# Nanobody Changes Across the Helix and Loop Surface of an Acyl Carrier Protein

Target, acyl carrier protein from Streptomyces, numbered sequentially from its first residue: MYEKVKSLLTDVFKVPEDQITPESTLEMLGLDSLAAVEFALALEKDFGVEVSDDEVVELERLDKIVDLVESRVRAA

Starting nanobody, numbered sequentially in the same way: QVQLVESGGGLVQAGGSLRLSCAASGFTISDALNAWYRQAPGKEREWVAAIIGSGARTKYADSVKGRFTISRDNAKNTVYLQMNSLKPEDTAVYYCYVFDNNYYWGQGTQVTVSA

The two are predicted to dock like this:
Amino acid sequence: MYEKVKSLLTDVFKVPEDQITPESTLEMLGLDSLAAVEFALALEKDFGVEVSDDEVVELERLDKIVDLVESRVRAA
Amino acid sequence: QVQLVESGGGLVQAGGSLRLSCAASGFTISDALNAWYRQAPGKEREWVAAIIGSGARTKYADSVKGRFTISRDNAKNTVYLQMNSLKPEDTAVYYCYVFDNNYYWGQGTQVTVSA
């Protein structure tokens, strides 16, 4: 799951691959205030799970967001 | 052929109102992020208002809260921006924007607010 979400960040959001770590936040990656909304929508579209921008902001870290996505894919 | 067409811009006196429309063709906007951006001369393009996903949640930039309202008509595949209590600092080219893992931009419509 982590590698798929990392690819989403590089392909759609144009984040340099070498800047992405499990501890990364969207802010650390240089993404603006609307990016949390875009990221949540992209996660929903690509993985078929509901993830809100509020949840993305609340979790902050990429590893925690990936864990949430993974758990919701399994529960579906 | 994907297309976003803005309309409704123009010249208005301060305190006045305008309604912008953005009609989408070639794709469906009902579950996407739809937003309006604006760019004043010599400034960076900035987002103004967004309507988000199938739930139609809205978000606004602080500079326009209480004055601007974004809405979406899914049957017409169209997004609107109602602009009230306009100020000269609202003068800009307004751009329709859609995100659904792809980025779509309109050509822009000029809004000019005279003192």
């Amino acid at each position: 799951m982590y590698e798929k979400v990392k690819s989403l960040l590089t392909d759609v959001f144009k984040v340099p691959e070498d800047q992405i770590t499990p501890e990364s936040t969207l802010e650390m990656l240089g993404l603006d205030s609307l990016a949390a909304v875009e990221f949540a929508l992209a996660l929903e579209k690509d993985f078929g799970v509901e993830v809100s921008d509020d949840e993305v902001v609340e979790l902050e870290r990429l590893d925690k967001i990936v864990d949430l996505v993974e758990s919701r894919v399994r529960a579906a | 052929q994907v297309q976003l067409v803005e309309s409704g811009g123009g010249l208005v006196q301060a305190g006045g109102s305008l309604r912008l429309s953005c009609a989408a063709s070639g794709f469906t906007i009902s579950d996407a992020l739809n937003a309006w951006y604006r760019q004043a001369p010599g400034k960076e393009r900035e987002w103004v208002a967004a309507i988000i996903g199938s739930g139609a949640r809205t978000k606004y930039a602080d500079s326009v809260k209480g004055r601007f309202t974004i809405s979406r008509d899914n049957a017409k595949n169209t997004v609107y921006l109602q602009m009230n209590s306009l100020k000269p600092e609202d003068t800009a080219v307004y751009y329709c924007y859609v995100f659904d893992n792809n980025y779509y931009w309109g050509q822009g419509t000029q809004v000019t607010v005279s003192a």

Every structure and every binding outcome described here is computed; none has been measured.

## CDR1 and the start of CDR3

Trial 1 makes L33M + Y97K. In CDR1, L33 lies against the target's helix residues L34, V37 and E38; in CDR3, Y97 hydrogen-bonds to E38. The pair is predicted to be deleterious, so the starting design remains the best design so far. M33 keeps all three contacts and K97 forms a salt bridge with E38, but Y103 of the binder loses its contacts with the target's V12. That loss may outweigh the new charge pairing, though neither change is isolated.

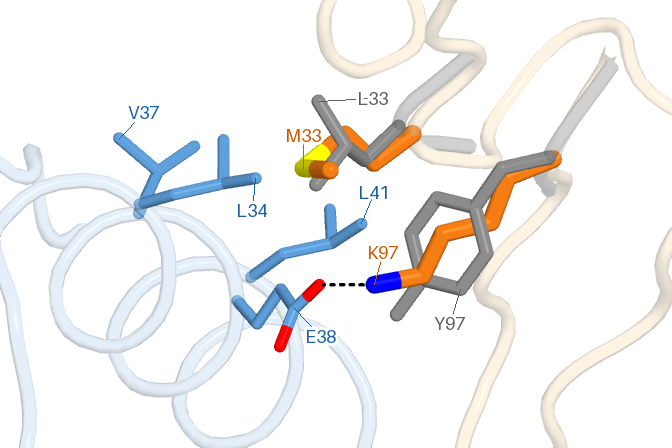
Close-up of L33M and Y97K, with the old side chains in gray, the new ones in orange and the target's L34, V37, E38 and L41 in blue. In every panel, a dashed line is a polar contact in that particular model; the text counts only contacts that most of the models share.

Trial 2 keeps L33 and combines A32L + Y97K. A32, also in CDR1, only grazes the target's L41, while Y97 has its hydrogen bond to E38. The score barely moves: the pair is predicted to be neutral and is not carried forward. K97 again forms a salt bridge with E38, L32 finds no lasting contact, and Y103 shifts from V12 to E38. Lysine's charge probably substitutes for the tyrosine's hydrogen bond here without adding to it.

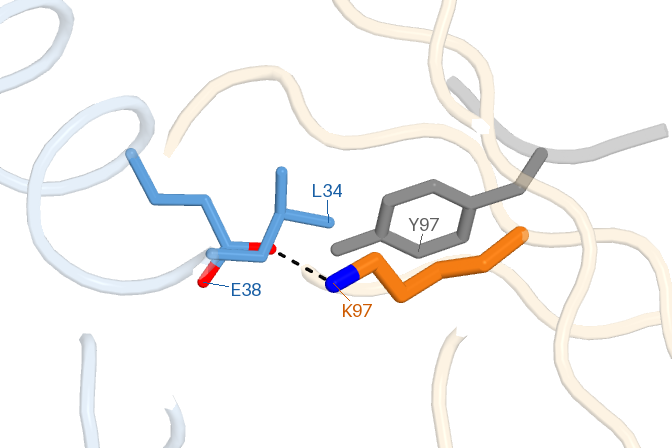
Close-up of Y97K, with the target's L34 and E38.

## CDR2 and the tip of CDR3

Trial 3 makes I52Y + N101Y + Y103R. I52 in CDR2 touches only the target's V37. In CDR3, N101 touches V12 and A42 and hydrogen-bonds to D46, and Y103 contacts V12, including its backbone. The triple change is predicted to be beneficial and becomes the best design so far. Y52 now reaches D53 as well as V37. Y101 spreads over L8, V12, A42, K45 and D46, with hydrogen bonds to D46 and the backbone of A42. R103 keeps the hydrogen bond to V12's backbone and adds a salt bridge with E38. Larger aromatic side chains and a positive charge facing an acid plausibly explain the gain, but their shares cannot be separated.

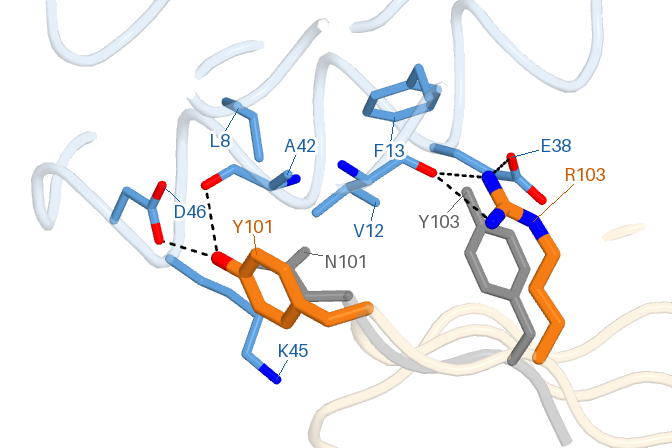
Close-up of N101Y and Y103R, with the target's L8, V12, F13, E38, A42, K45 and D46.

Trial 4 changes four positions of that design: L33M + Y52F + Y97H + F99M. L33 sits on L34, V37 and E38; Y52 bonds to D53; Y97 bonds to E38; and F99 in CDR3 covers V12 and E38. By the score the result is far inferior, and the best design so far stands. The whole nanobody shifts on the target. M33 moves to L41, F52 touches L41 and E44 instead of D53, and H97 and M99 still reach E38. Phenylalanine lacks the hydroxyl that lets tyrosine hydrogen-bond, which may contribute, but four simultaneous changes leave the cause open.

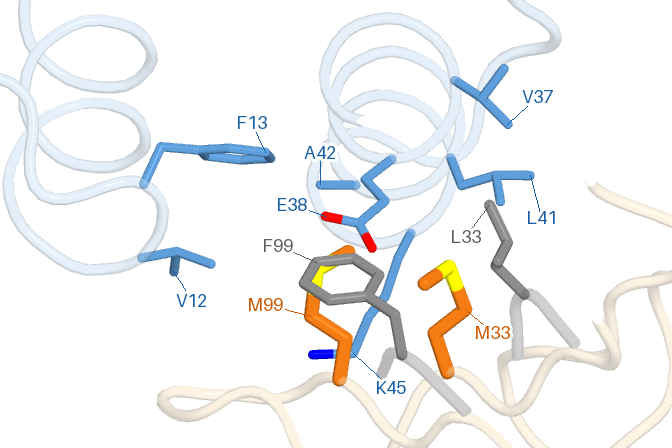
Close-up of F99M and L33M, with the target's V12, F13, V37, E38, L41, A42 and K45.

Trial 5 makes D31G + A56S + Y101G + R103P. The backbone of D31, in CDR1, hydrogen-bonds to the target's K45, and A56 in CDR2 touches nothing. Y101 and R103 hold the broad CDR3 contacts described above. The combination is expected to hurt, and it is dropped. G101 comes near only V12 and K45, P103 makes no steady contact, and S56 is as idle as the alanine was. Glycine has no side chain to cover this surface and proline carries no charge for E38, so the loss of contact is a likely cause.

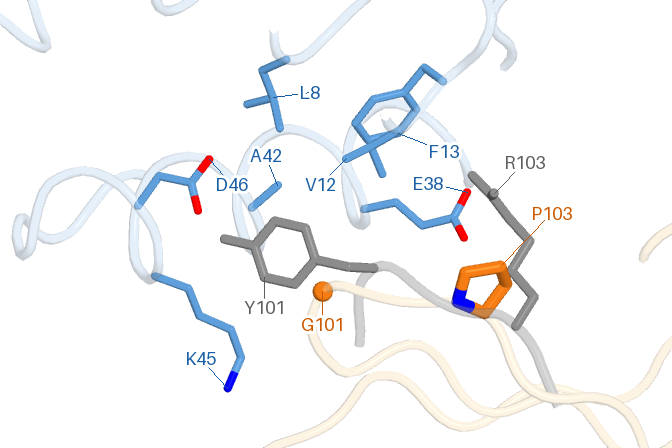
Close-up of Y101G and R103P, with the target's L8, V12, F13, E38, A42, K45 and D46.

Trial 6 makes D31N + F99E. D31 holds K45 through its backbone, and F99 rests on V12 and E38. The modelled interaction gets much weaker, so both changes are discarded. Neither new residue can be placed reliably, which means there are no new contacts to interpret. A likely problem is the negative charge of E99, set beside hydrophobic V12 and the like-charged E38.

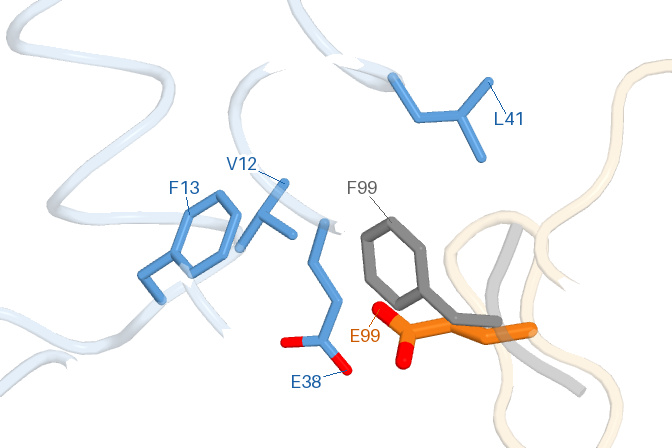
Close-up of F99E, with the target's V12, F13, E38 and L41.

Trial 7 makes D31G + A32T + R103Q. D31 and A32 sit near K45 and L41, and R103 pairs with E38 and the backbone of V12. This set is predicted to be deleterious, and the best design so far is unchanged. G31 keeps the backbone hydrogen bond to K45 and T32 still grazes L41, whereas Q103 has no steady contact. Glutamine is polar but uncharged, so the missing salt bridge with E38 is the most visible loss.

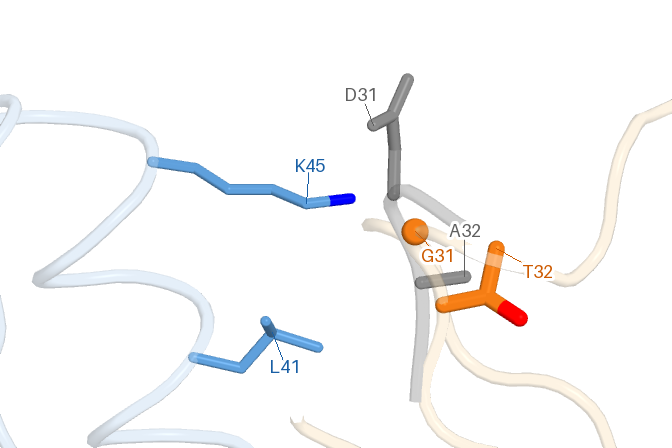
Close-up of D31G and A32T, with the target's L41 and K45.

## CDR2 and the E50–S52 loop

Trial 8 makes A50V + G55R, both in CDR2. A50 just reaches the target's L34, and G55 touches nothing. The modelled interaction becomes far stronger, and the pair is carried forward. V50 now sits firmly against L34, while R55 forms a salt bridge with E50, in the loop after the target's helix. A larger hydrophobic side chain beside a leucine and a positive charge beside an acid both fit their surroundings, though the trial does not show which matters more.

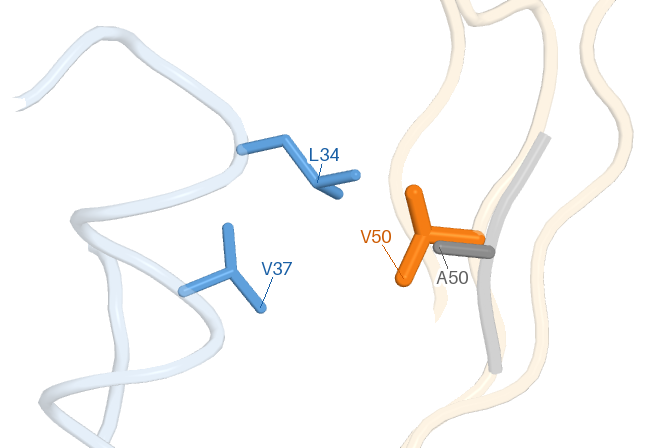
Close-up of A50V, with the target's L34 and V37.

Trial 9 makes R55H + R57N + F99D + R103S. Before the change, R55 pairs with E50, R57 with E44 while also touching S52, and R103 with E38; F99 covers V12, E38 and L41. The outcome is predicted to be strongly deleterious, and the best design so far stays in place. None of the four new residues has a dependable position. Three arginines are lost opposite acids, and an acid replaces the phenylalanine, so poorer charge matching is a reasonable inference.

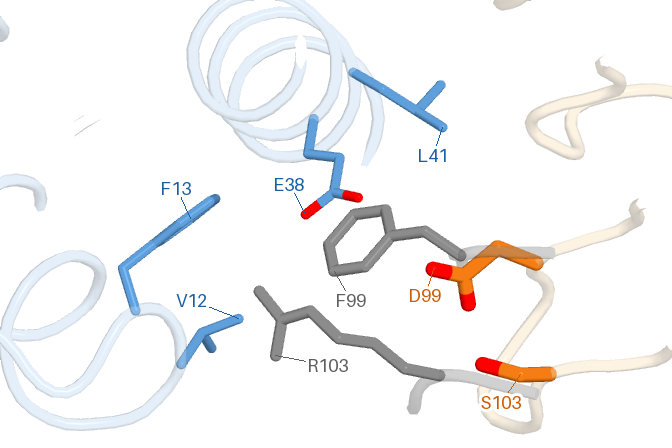
Close-up of F99D and R103S, with the target's V12, F13, E38 and L41.

Trial 10 makes D31G + A32T + R57L + N102K. D31 now holds K45 by both its backbone and its side-chain charge, A32 grazes L41, R57 pairs with E44 and touches S52, and N102 in CDR3 is free of the target. The set is predicted to be beneficial and becomes the best design so far. G31 only skims L41 and K45, T32 behaves like the alanine, and K102 stays free. L57 keeps S52 but gives up E44, which R55 now engages along with E50. That takeover may offset the lost charge; the contacts do not otherwise explain the gain.

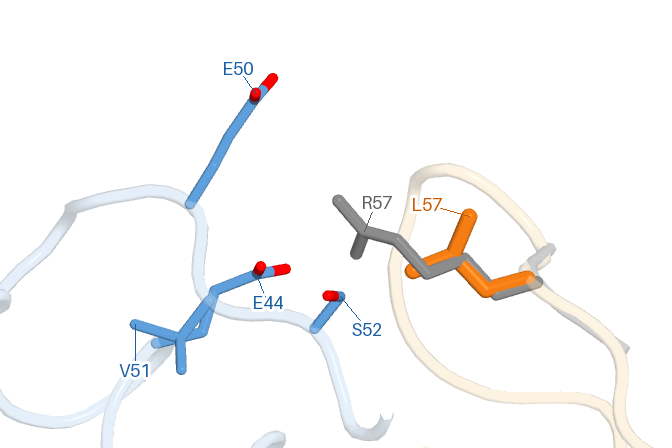
Close-up of R57L, with the target's E44, E50, V51 and S52.

## The centre of the interface and the K45–D46 edge

Trial 11 makes G31V + L33S + F99R. G31 skims L41 and K45, L33 lies on V37 and E38, and F99 on V12 and E38. By the score this version is far inferior, and it is set aside. The new side chains have no reliable placement. Serine is small and polar where leucine met V37, and arginine is charged where phenylalanine met V12, so lost hydrophobic contact is the likely reason.

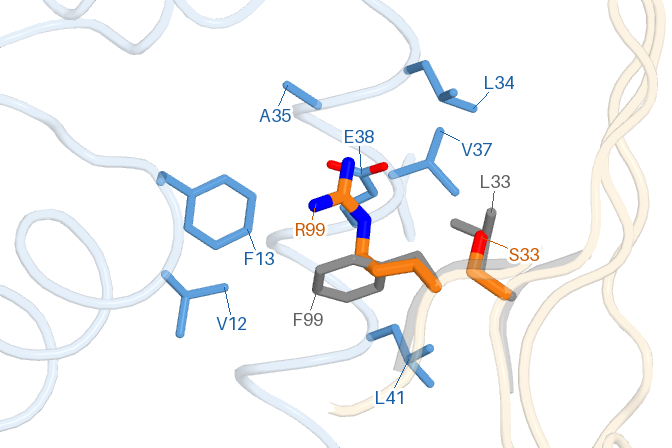
Close-up of F99R and L33S laid onto the earlier design's pose, with the target's V12, F13, L34, A35, V37, E38 and L41.

Trial 12 makes D100S + Y101H, neighbours in CDR3. D100 forms a salt bridge with K45, and Y101 covers L8, V12, A42, K45 and D46. The pair is expected to hurt badly, so neither change is kept. S100 still hydrogen-bonds to K45 and H101 to D46, but the rest of the tyrosine's contacts vanish. Serine's lack of charge and histidine's smaller ring both plausibly weaken this edge.

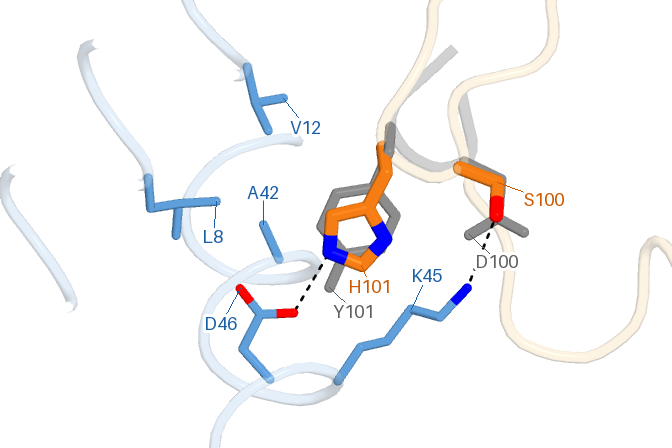
Close-up of Y101H and D100S, with the target's L8, V12, A42, K45 and D46.

Trial 13 makes Y101L + R103Y, replacing the same broad tyrosine contact and the arginine that pairs with E38. The modelled interaction gets much weaker, and the best design so far holds. L101 touches only A42, and Y103 has no steady contact. Leucine is hydrophobic but cannot hydrogen-bond through its side chain, and tyrosine brings no positive charge to E38; either loss could contribute.

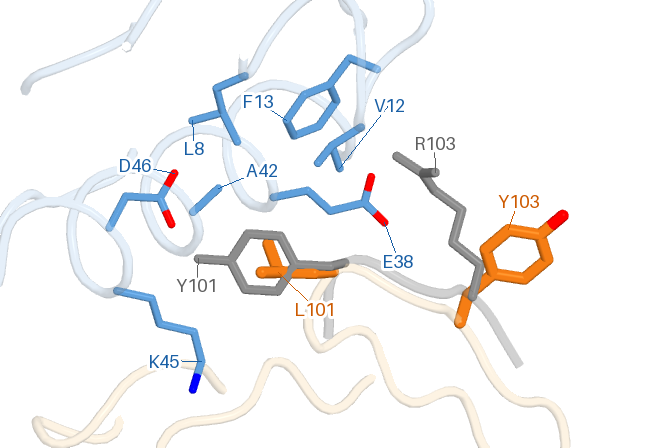
Close-up of Y101L and R103Y, with the target's L8, V12, F13, E38, A42, K45 and D46.

Trial 14 makes S54Q + F99Y + Y101H. S54 in CDR2 is clear of the target, F99 covers V12 and E38, and Y101 has its wide footprint. The result is predicted to be strongly deleterious, and nothing is carried forward. Q54 remains clear and Y99 keeps both contacts, while H101 holds nothing steadily. The empty place at 101 is therefore the most visible loss, though not an isolated one.

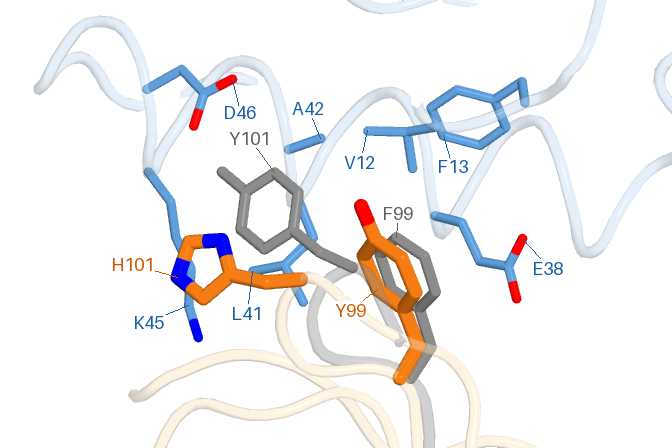
Close-up of Y101H and F99Y, with the target's V12, F13, E38, L41, A42, K45 and D46.

## Between the helix and the acidic loop

Trial 15 makes V50T + G53K + K59V, all in CDR2. V50 sits on L34, G53 grazes L41, and K59 touches V37 and pairs with D53. The set is predicted to be far worse, leaving the best design so far as it was. K53 gains a salt bridge with E44, but T50 hardly meets L34, V59 makes no steady contact, and R55 loses E44. The new charge pair apparently does not repay these losses.

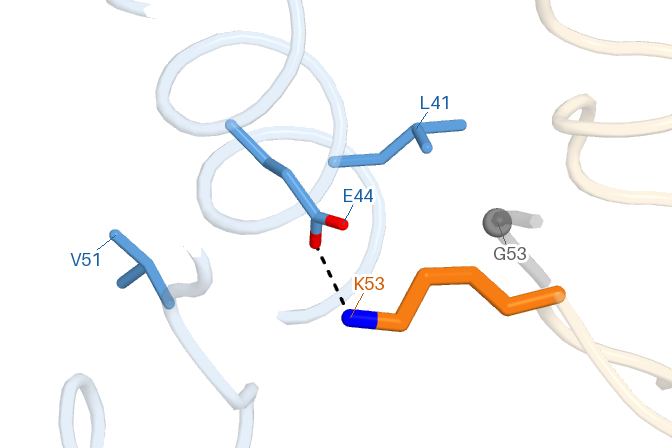
Close-up of G53K, with the target's L41, E44 and V51.

Trial 16 makes G31R + L33R + Y97P + R103H. G31 skims L41 and K45, L33 covers V37 and E38, Y97 touches L34 and bonds to E38, and R103 pairs with E38. The score falls a long way, and all four changes are rejected. None of the new residues settles into a reliable position. Charged arginine is a poor substitute for leucine beside V37, and R31 would face the like-charged K45; both are possible causes.

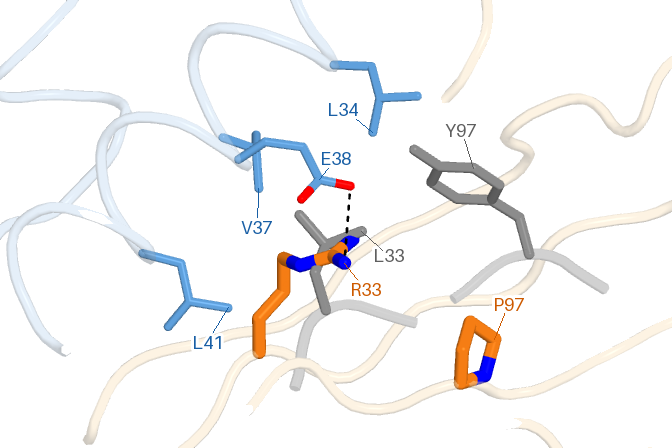
Close-up of L33R and Y97P, with the target's L34, V37, E38 and L41.

Trial 17 makes Y52F + D100G. Y52 touches V37 and L41 and hydrogen-bonds to D53, and D100 pairs with K45. The change is predicted to be strongly deleterious, and the best design so far is retained. F52 keeps only V37, G100 merely approaches K45, and R55 loses both E44 and E50. Removing a hydroxyl and a negative charge fits the direct losses; why R55 also lets go is not clear from the contacts.

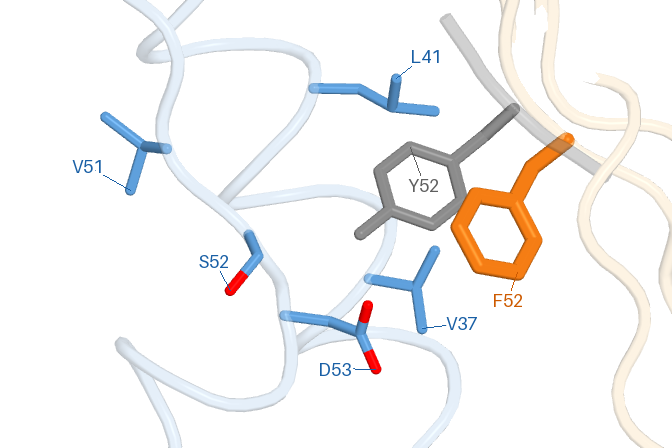
Close-up of Y52F, with the target's V37, L41, V51, S52 and D53.

## The final design

The overall best is the design from Trial 10, predicted to be far superior to the starting nanobody: QVQLVESGGGLVQAGGSLRLSCAASGFTISGTLNAWYRQAPGKEREWVAVIYGSRALTKYADSVKGRFTISRDNAKNTVYLQMNSLKPEDTAVYYCYVFDYKRYWGQGTQVTVSA

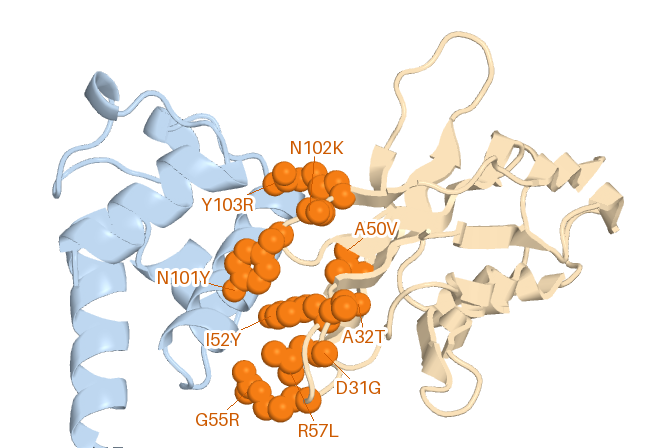
The whole final complex, with the target in pale blue, the binder in pale orange and the side chains that differ from the start as orange spheres.

## What this target wants from a binder

The predictions favor a hydrophobic and aromatic centre ringed by matched charges. At the centre, binder L33 and V50 suit the target's L34 and V37 region, and F99 suits V12. Methionine, serine and arginine at 33 all appear in losing sets, as does threonine at 50. At 99, acids, arginine, methionine and even tyrosine do too, always with partners that share the blame.

Tyrosine is favored at 52, where it combines ring contact with hydrogen bonds to D53, and at 101, where it spans V12, A42 and D46. Phenylalanine at 52 and glycine, histidine or leucine at 101 fare worse in every combination tried. Position 97 is less settled: lysine is neutral in one pairing and part of a loss in another.

Around the rim, positive side chains suit the acids: R103 for E38, R55 for E50 and E44, and K59 for D53. D100 suits the target's lysine, K45. Every replacement tried at these four positions, in the designs where those residues are present, belongs to a losing set. Charge is not a remedy everywhere, since L57 replaces an arginine in a winning set and K53 gains a salt bridge in a losing one.

The changes to avoid are those that put polar or charged groups in the hydrophobic centre, shrink the tyrosines, or strip charge from the rim. Because the changes were nearly always made together, these are predicted preferences of the surface, not proven effects of single residues.